# Side-chain replacements in a minibinder against an Acidithrix cupin domain protein

A phenylalanine on a loop near the amino terminus marks the site addressed on this cupin domain protein from Acidithrix. The site continues across strands bearing an aspartate and aliphatic side chains, and into neighbouring loops. The binder is a three-helix protein of 71 residues. All structures and changes in binding described here are predictions, and none has been measured.

Target sequence: MKIVELGETFPIRPERYSGDVAIQALRVSPNPADGDILHVQYEPNCVTNWHRHPGGQFIYILSESAIIGVEGEEPTHVKKGSLVVVTPGERHWHGATVNDPAEILTFTFGITKWEDASITK

Starting binder sequence: MKDIDKMTLEEKVEYAYKEGEKLAKKYLNGEIKTLKDIKEVYSFFKRHGPGNEAYEFKEAVFEVFDEHEKQ

Backbone model:
């Protein structure tokens, strides 16, 4: 049994986000198919660029609110305790609403395929 | 390896990404014959820092391998 405590870490690849983000990789597997676990804190109005996960992703909402976008759909507001299931290859983004920060725990499978374009460009 | 004790966390993460990219390319061009050297560097980042360096190192290695497979 291994216990990983939440520490203080700083952004991974800040060009992938529209604002300030704090990320800690809580679990890193040498094989991408075994999944990684990240803790992510978004400042208000901060969202990811468009991206895809070849093995899908689970996103558990820790903050009072967050926002999720999927290609071809209107953005969805989610609340604390929601589990978002992103299917393999599904083009999506996530982050904080305009006025509130977001905090999420992600379970990501496969190497993420990031786009250079933000959702507003 | 570079003296990482003098780097900020952001600098260490970028360094780990560039090392992963470099080693993956050396493996693909035959300069490194097995994955052992790459796995040893992954283990170093895993032991000597927060998980972010190991995460970025792994991401870089597999991004290079994935790009090579498209060719």
């Amino acid at each position: 049994m291994k216990i990983v405590e939440l520490g203080e870490t700083f952004p991974i690849r800040p060009e992938r986000y529209s604002g300030d983000v704090a990320i800690q990789a809580l679990r890193v597997s040498p094989n991408p198919a075994d999944g990684d676990i990240l803790h992510v804190q978004y400042e208000p109005n901060c969202v990811t660029n468009w991206h895809r996960h070849p093995g899908g992703q689970f996103i558990y909402i820790l903050s009072e609110s967050a926002i999720i976008g999927v290609e071809g759909e209107e953005p969805t507001h989610v609340k604390k305790g929601s589990l978002v299931v992103v299917t393999p290859g599904e083009r999506h983004w996530h982050g904080a609403t305009v006025n509130d920060p977001a905090e999420i725990l992600t379970f990501t499978f496969g190497i993420t395929k990031w786009e250079d374009a933000s959702i507003t460009k | 390896m570079k003296d990482i004790d003098k780097m900020t966390l952001e600098e260490k993460v970028e360094y780990a990404y560039k090392e992963g990219e470099k080693l993956a390319k050396k493996y693909l061009n035959g300069e490194i014959k097995t994955l052992k050297d790459i796995k040893e560097v992954y283990s170093f980042f895993k032991r000597h820092g927060p998980g972010n360096e190991a995460y970025e190192f792994k991401e870089a290695v597999f991004e290079v391998f994935d790009e090579h497979e498209k060719q």

In the starting model, binder helix 1 touches target Phe10 and Arg13, helix 2 meets target Val28 and Pro30, and helix 3 supplies the remaining contacts. Every replacement is in the binder, and each mutant is built on and compared with the best design so far.

## Helix 3 across the target's strands and loops

Glu59Gln leaves predicted binding about the same. The glutamate's salt bridge with target Arg16 gives way to a hydrogen bond from glutamine to the backbone of target Thr112, and binder Pro50 gains contact with target Phe10. These changes may offset one another, and the replacement is not kept.

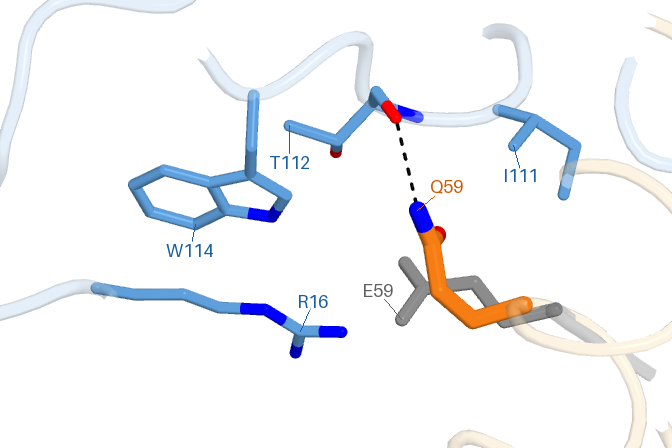
Glu59Gln, with the old side chain in gray, the new one in orange, and target Arg16, Ile111, Thr112 and Trp114 in blue. Dashes in these pictures mark polar contacts in a single prediction; the text counts only contacts that most of the models share.

The mutant Asn52Ile + Phe62Arg is predicted to bind more weakly and is dropped. Binder Asn52 ordinarily hydrogen-bonds to the backbone of target Ile23 and Ala25, while binder Phe62 rests on target Pro32 and Ile111. Neither new residue can be placed reliably. Isoleucine lacks a polar side chain and arginine brings charge to a nonpolar patch, so either could be responsible.

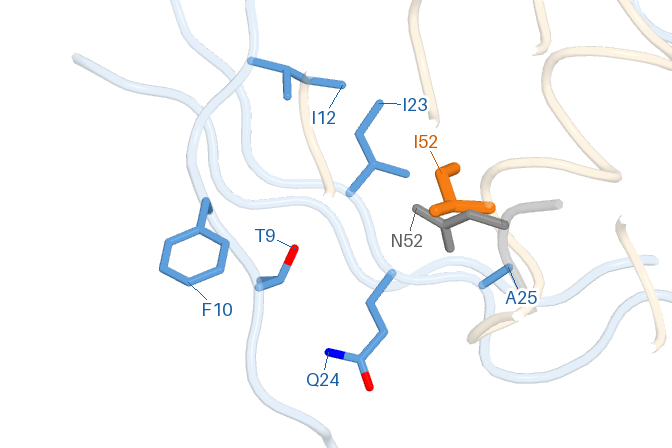
Asn52Ile with target Phe10, Ile12, Ile23, Gln24 and Ala25.

With Lys36Glu + Asn52Ser, computed binding holds level, and the starting design stays. Binder position 36, in helix 2, has no lasting target contact in either form. Ser52 gives up the asparagine's backbone hydrogen bonds and lies against target Phe10, while packing shifts elsewhere in helices 1 and 3. Those bonds thus appear dispensable in this setting.

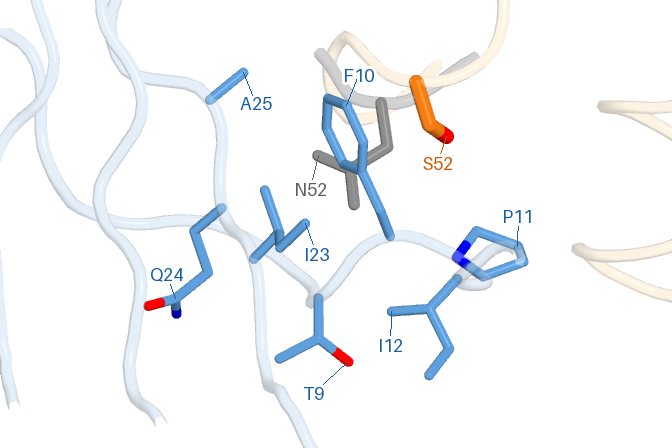
Asn52Ser with target Phe10, Pro11, Ile12, Ile23 and Ala25.

Glu59Leu + Phe62Met reduces predicted binding and is set aside. The new side chains have no dependable modelled position. Leucine cannot keep the salt bridge to target Arg16, and flexible methionine may cover target Pro32 and Ile111 less well than a ring does, but the effects cannot be separated.

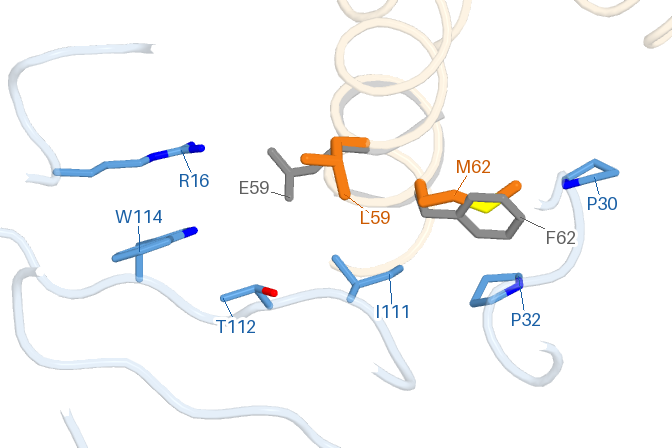
Glu59Leu + Phe62Met with target Arg16, Pro32 and Ile111.

Lys58Arg makes no appreciable difference to computed binding and is not adopted here. Like lysine, arginine forms a salt bridge with target Asp36 and a hydrogen bond to the backbone of target Ser29, although its packing moves from target Ser29 and Pro30 to Pro32. Either long, positive side chain seems to serve.

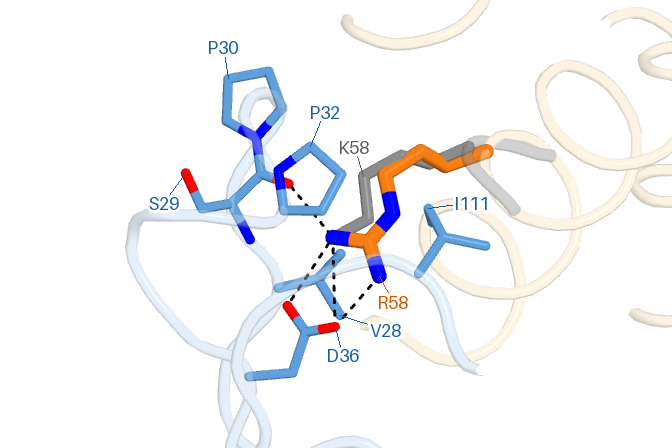
Lys58Arg with target Ser29, Pro30, Pro32 and Asp36.

After Glu59Asp, predicted binding is essentially unchanged. The shorter acid still pairs with target Arg16, which suggests some latitude in the reach of this salt bridge. The starting design remains the best design so far.

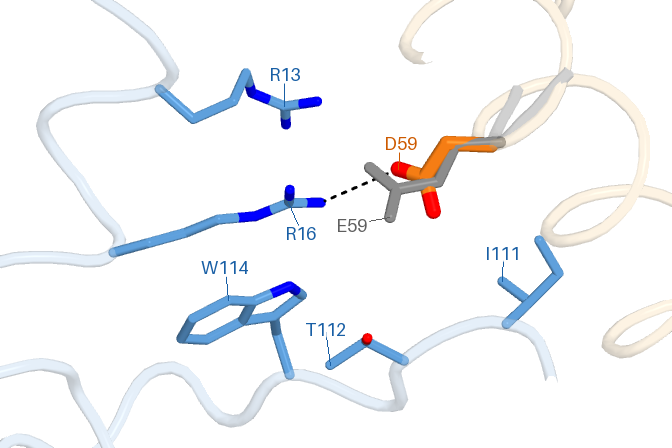
Glu59Asp with target Arg13, Arg16 and Ile111.

## Helices 1 and 2 beside helix 3

Leu9Ala is predicted to bind about as tightly as the starting design and is not retained. The leucine, in helix 1, leans on target Phe10, whereas the alanine's placement is uncertain. The contacts therefore do not explain the tolerance, though a bulky side chain seems unnecessary here.

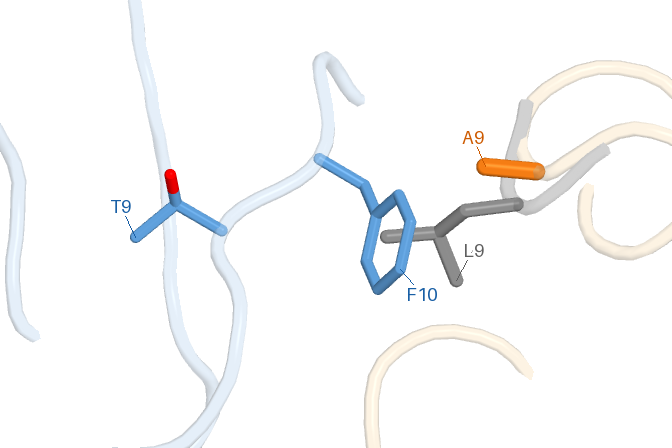
Leu9Ala with target Thr9 and Phe10.

With Tyr42Phe + Lys58Arg + Asp66Glu, computed binding goes up, and this mutant becomes the best design so far. In helix 2, Phe42 stays against target Val28 and Pro30 but lacks the tyrosine's hydrogen bond to the Val28 backbone. Arg58 keeps the polar links to target Ser29 and Asp36 and lies on target Val28 and Pro32. Glu66 preserves the salt bridge with target Lys113, while binder Glu59 loses its own with target Arg16. A plain ring may suit the nonpolar valine and proline, but no single replacement can be credited, and Lys58Arg alone is neutral.

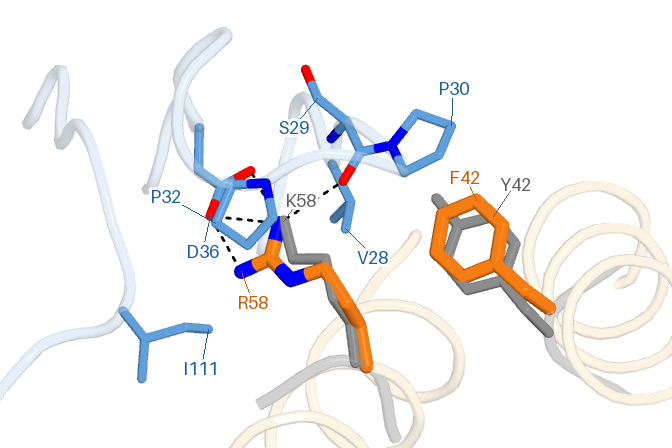
Tyr42Phe + Lys58Arg with target Val28, Ser29, Pro30, Pro32 and Asp36.

Tyr17Phe + Phe42Tyr sharply reduces predicted binding and is discarded. Beforehand, binder Tyr17 lies against target Arg13 and binder Phe42 against target Val28 and Pro30; afterwards, neither ring is located with confidence. Since the starting design accommodates Tyr42, losing the hydroxyl at position 17 may contribute, but that replacement is not tested alone.

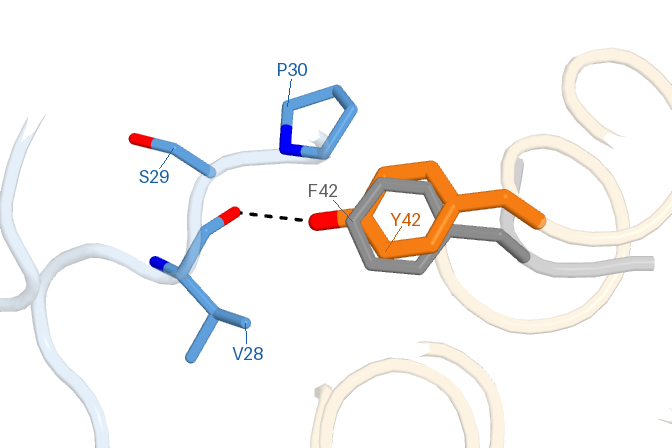
Phe42Tyr with target Val28, Ser29 and Pro30.

## The binder loop and helix 1 around target Glu8 and Phe10

The mutant Pro50Ser is predicted to bind much more tightly and is carried forward. The proline, in the loop before helix 3, rests on target Gln24, whereas serine only grazes target Glu8, Gln24 and Ala25. Target Phe10 gains contact with binder Glu10 and loses it with binder Asn52. These modest shifts do not explain so large a gain. Possibly, removing the proline ring frees the loop to settle more favorably.

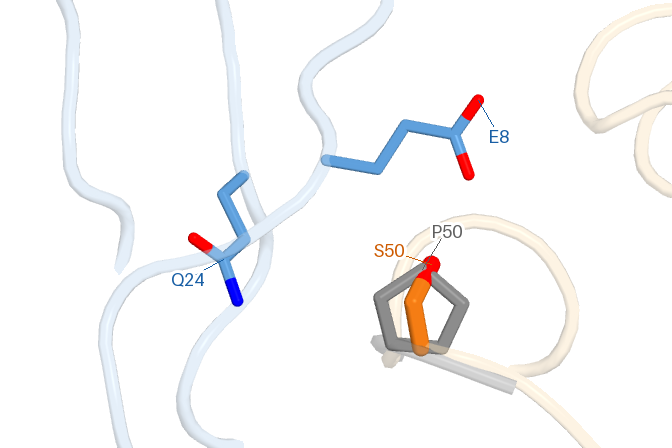
Pro50Ser with target Glu8 and Gln24.

Leu9Pro + Lys12Arg improves predicted binding, and both replacements are kept. Pro9 maintains contact with target Phe10, though not the leucine's contact with target Glu8, and sits near the start of helix 1, where proline is generally tolerated. Binder Lys12 has no persistent partner, but Arg12 forms a salt bridge with target Glu8, a plausible source of the gain. Binder Ser50 also acquires a backbone hydrogen bond to target Gln24, and binder Asn52 returns to target Phe10.

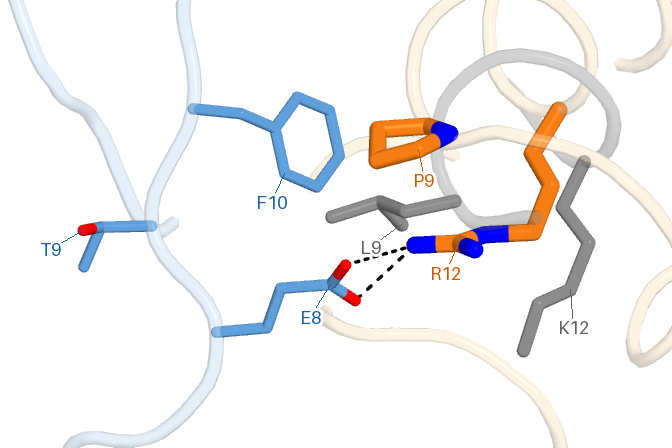
Leu9Pro + Lys12Arg with target Glu8, Thr9 and Phe10.

## Helices 1 and 3 opposite the target's charged residues

For Val13Met + Arg58Leu, computed binding goes down steeply, and the pair is rejected. Binder Val13 normally touches target Phe10, and binder Arg58 engages target Ser29 and Asp36. The mutant's geometry is unresolved. Leucine can supply neither the side-chain hydrogen bond nor the salt bridge, although crowding by the larger methionine could also matter.

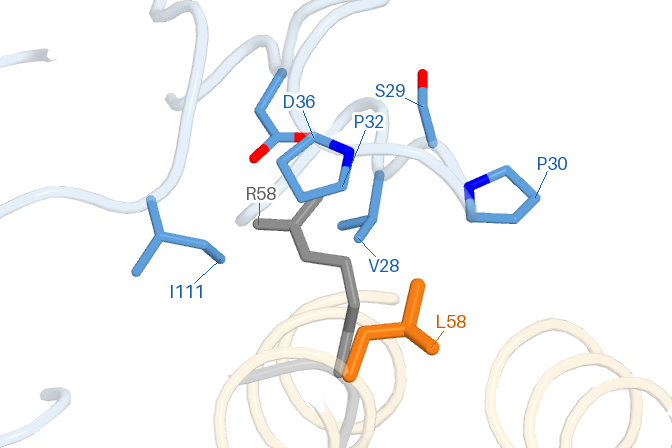
Arg58Leu, laid onto the earlier design's pose, with target Val28, Ser29, Pro32 and Asp36.

Glu10Lys + Glu59Gln is predicted to bind more tightly and becomes the best design so far. Binder position 10 has no stable target contact before or after, and position 59 touches target Ile111 in both forms. Binder Phe42 loses contact with target Ser29, and binder Glu63 its salt bridge with target Arg13. The contacts do not account for the gain. The binder's less negative charge might contribute, though Glu59Gln alone is neutral in the starting design.

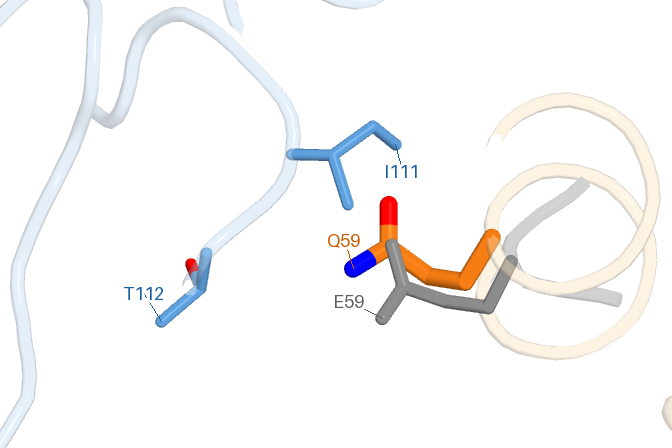
Glu59Gln with target Ile111 and Thr112.

With Arg58Tyr, predicted binding is greatly reduced, so arginine stays. Tyrosine touches only target Pro30, forfeiting the salt bridge with target Asp36, the hydrogen bond to target Ser29 and the packing on target Val28 and Pro32. This isolated replacement suggests that aromatic bulk cannot stand in for a long, positive side chain here.

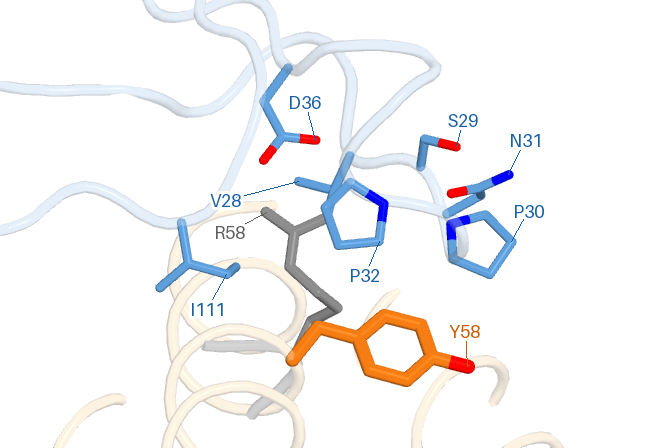
Arg58Tyr with target Val28, Ser29, Pro30, Pro32 and Asp36.

Arg12Lys lowers computed binding and is not kept. The salt bridge with target Glu8 disappears, and lysine finds no steady alternative. Because the charge is conserved, arginine's longer reach and broad guanidinium group probably make the difference. This supports a role for Arg12 in the earlier gain from Leu9Pro + Lys12Arg.

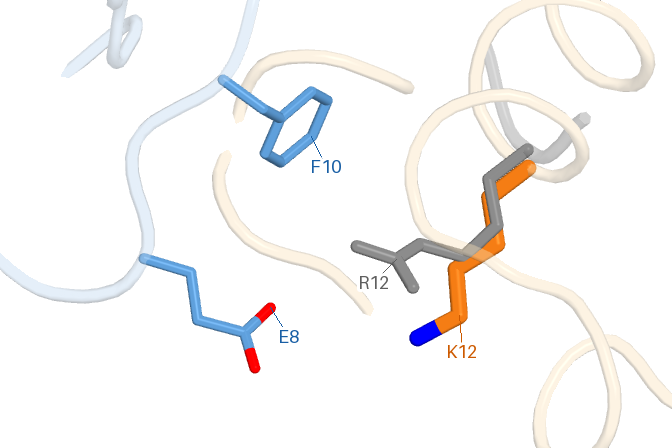
Arg12Lys with target Glu8 and Phe10.

The mutant Arg12Lys + Glu56Arg + Arg58Leu is predicted to bind far more weakly and is dropped. The replaced residues form salt bridges with target Glu8, Arg13 and Asp36, respectively, and none of their successors adopts a trustworthy position. Arginine at binder position 56 may repel target Arg13, but its share is unknown, since Arg12Lys is unfavorable alone and Arg58Leu removes the charge facing target Asp36.

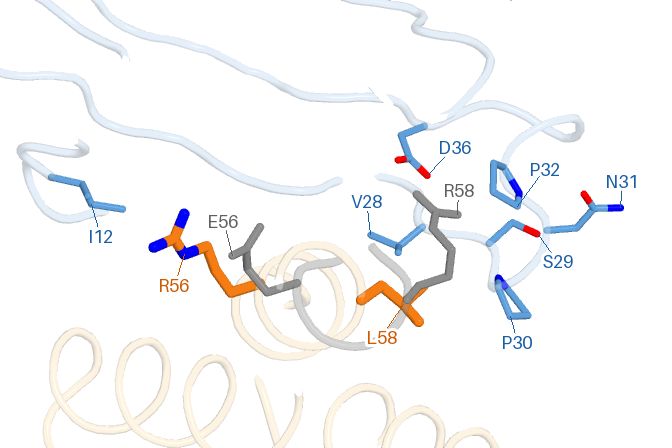
Glu56Arg + Arg58Leu with target Ile12, Val28, Ser29, Pro32 and Asp36.

## The interface as a whole

The best design overall carries Leu9Pro + Glu10Lys + Lys12Arg + Tyr42Phe + Pro50Ser + Lys58Arg + Glu59Gln + Asp66Glu. It is predicted to bind far more tightly than the starting design, and its interface is modelled with confidence.

Final binder sequence: MKDIDKMTPKERVEYAYKEGEKLAKKYLNGEIKTLKDIKEVFSFFKRHGSGNEAYEFRQAVFEVFEEHEKQ

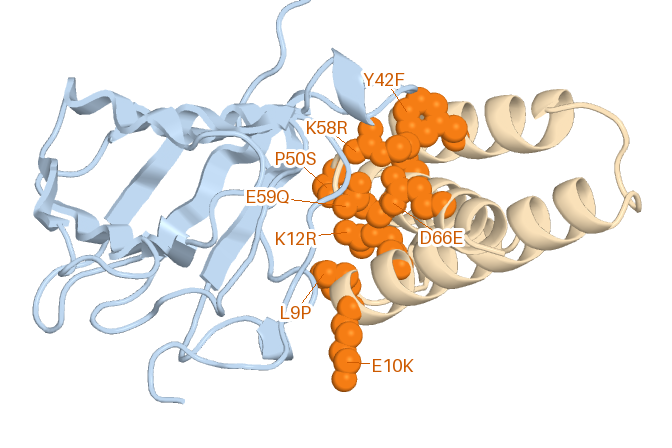
The final complex, with the target in pale blue, the binder in pale orange and side chains that differ from the start as orange spheres.

The predictions favor a binder that meets the target's acidic residues with long, positive side chains. The clearest cases are arginine or lysine at binder position 58, reaching target Asp36 and the Ser29 backbone, and specifically arginine at binder position 12, reaching target Glu8. They also strongly favor serine over proline at binder position 50. Binder Glu56 and Glu66 complement target Arg13 and Lys113, although their individual contributions are not isolated.

Around these charges, the favored model places binder Pro9 and Val13 on target Phe10, and aromatic rings at binder positions 42, 55 and 62 over target Val28, Pro30, Pro32, Leu38 and Ile111. Binder position 9 tolerates smaller side chains, position 52 accepts asparagine or serine, and position 59 accepts an acid or glutamine.

Above all, the predictions argue against an uncharged, bulky residue at binder position 58. With less certainty, because the replacements occur only in combinations, they also disfavor reversing the charge at position 56, placing aliphatic residues at 52 or 59, enlarging Val13, removing the Tyr17 hydroxyl, restoring Tyr42 and giving up the ring of Phe62.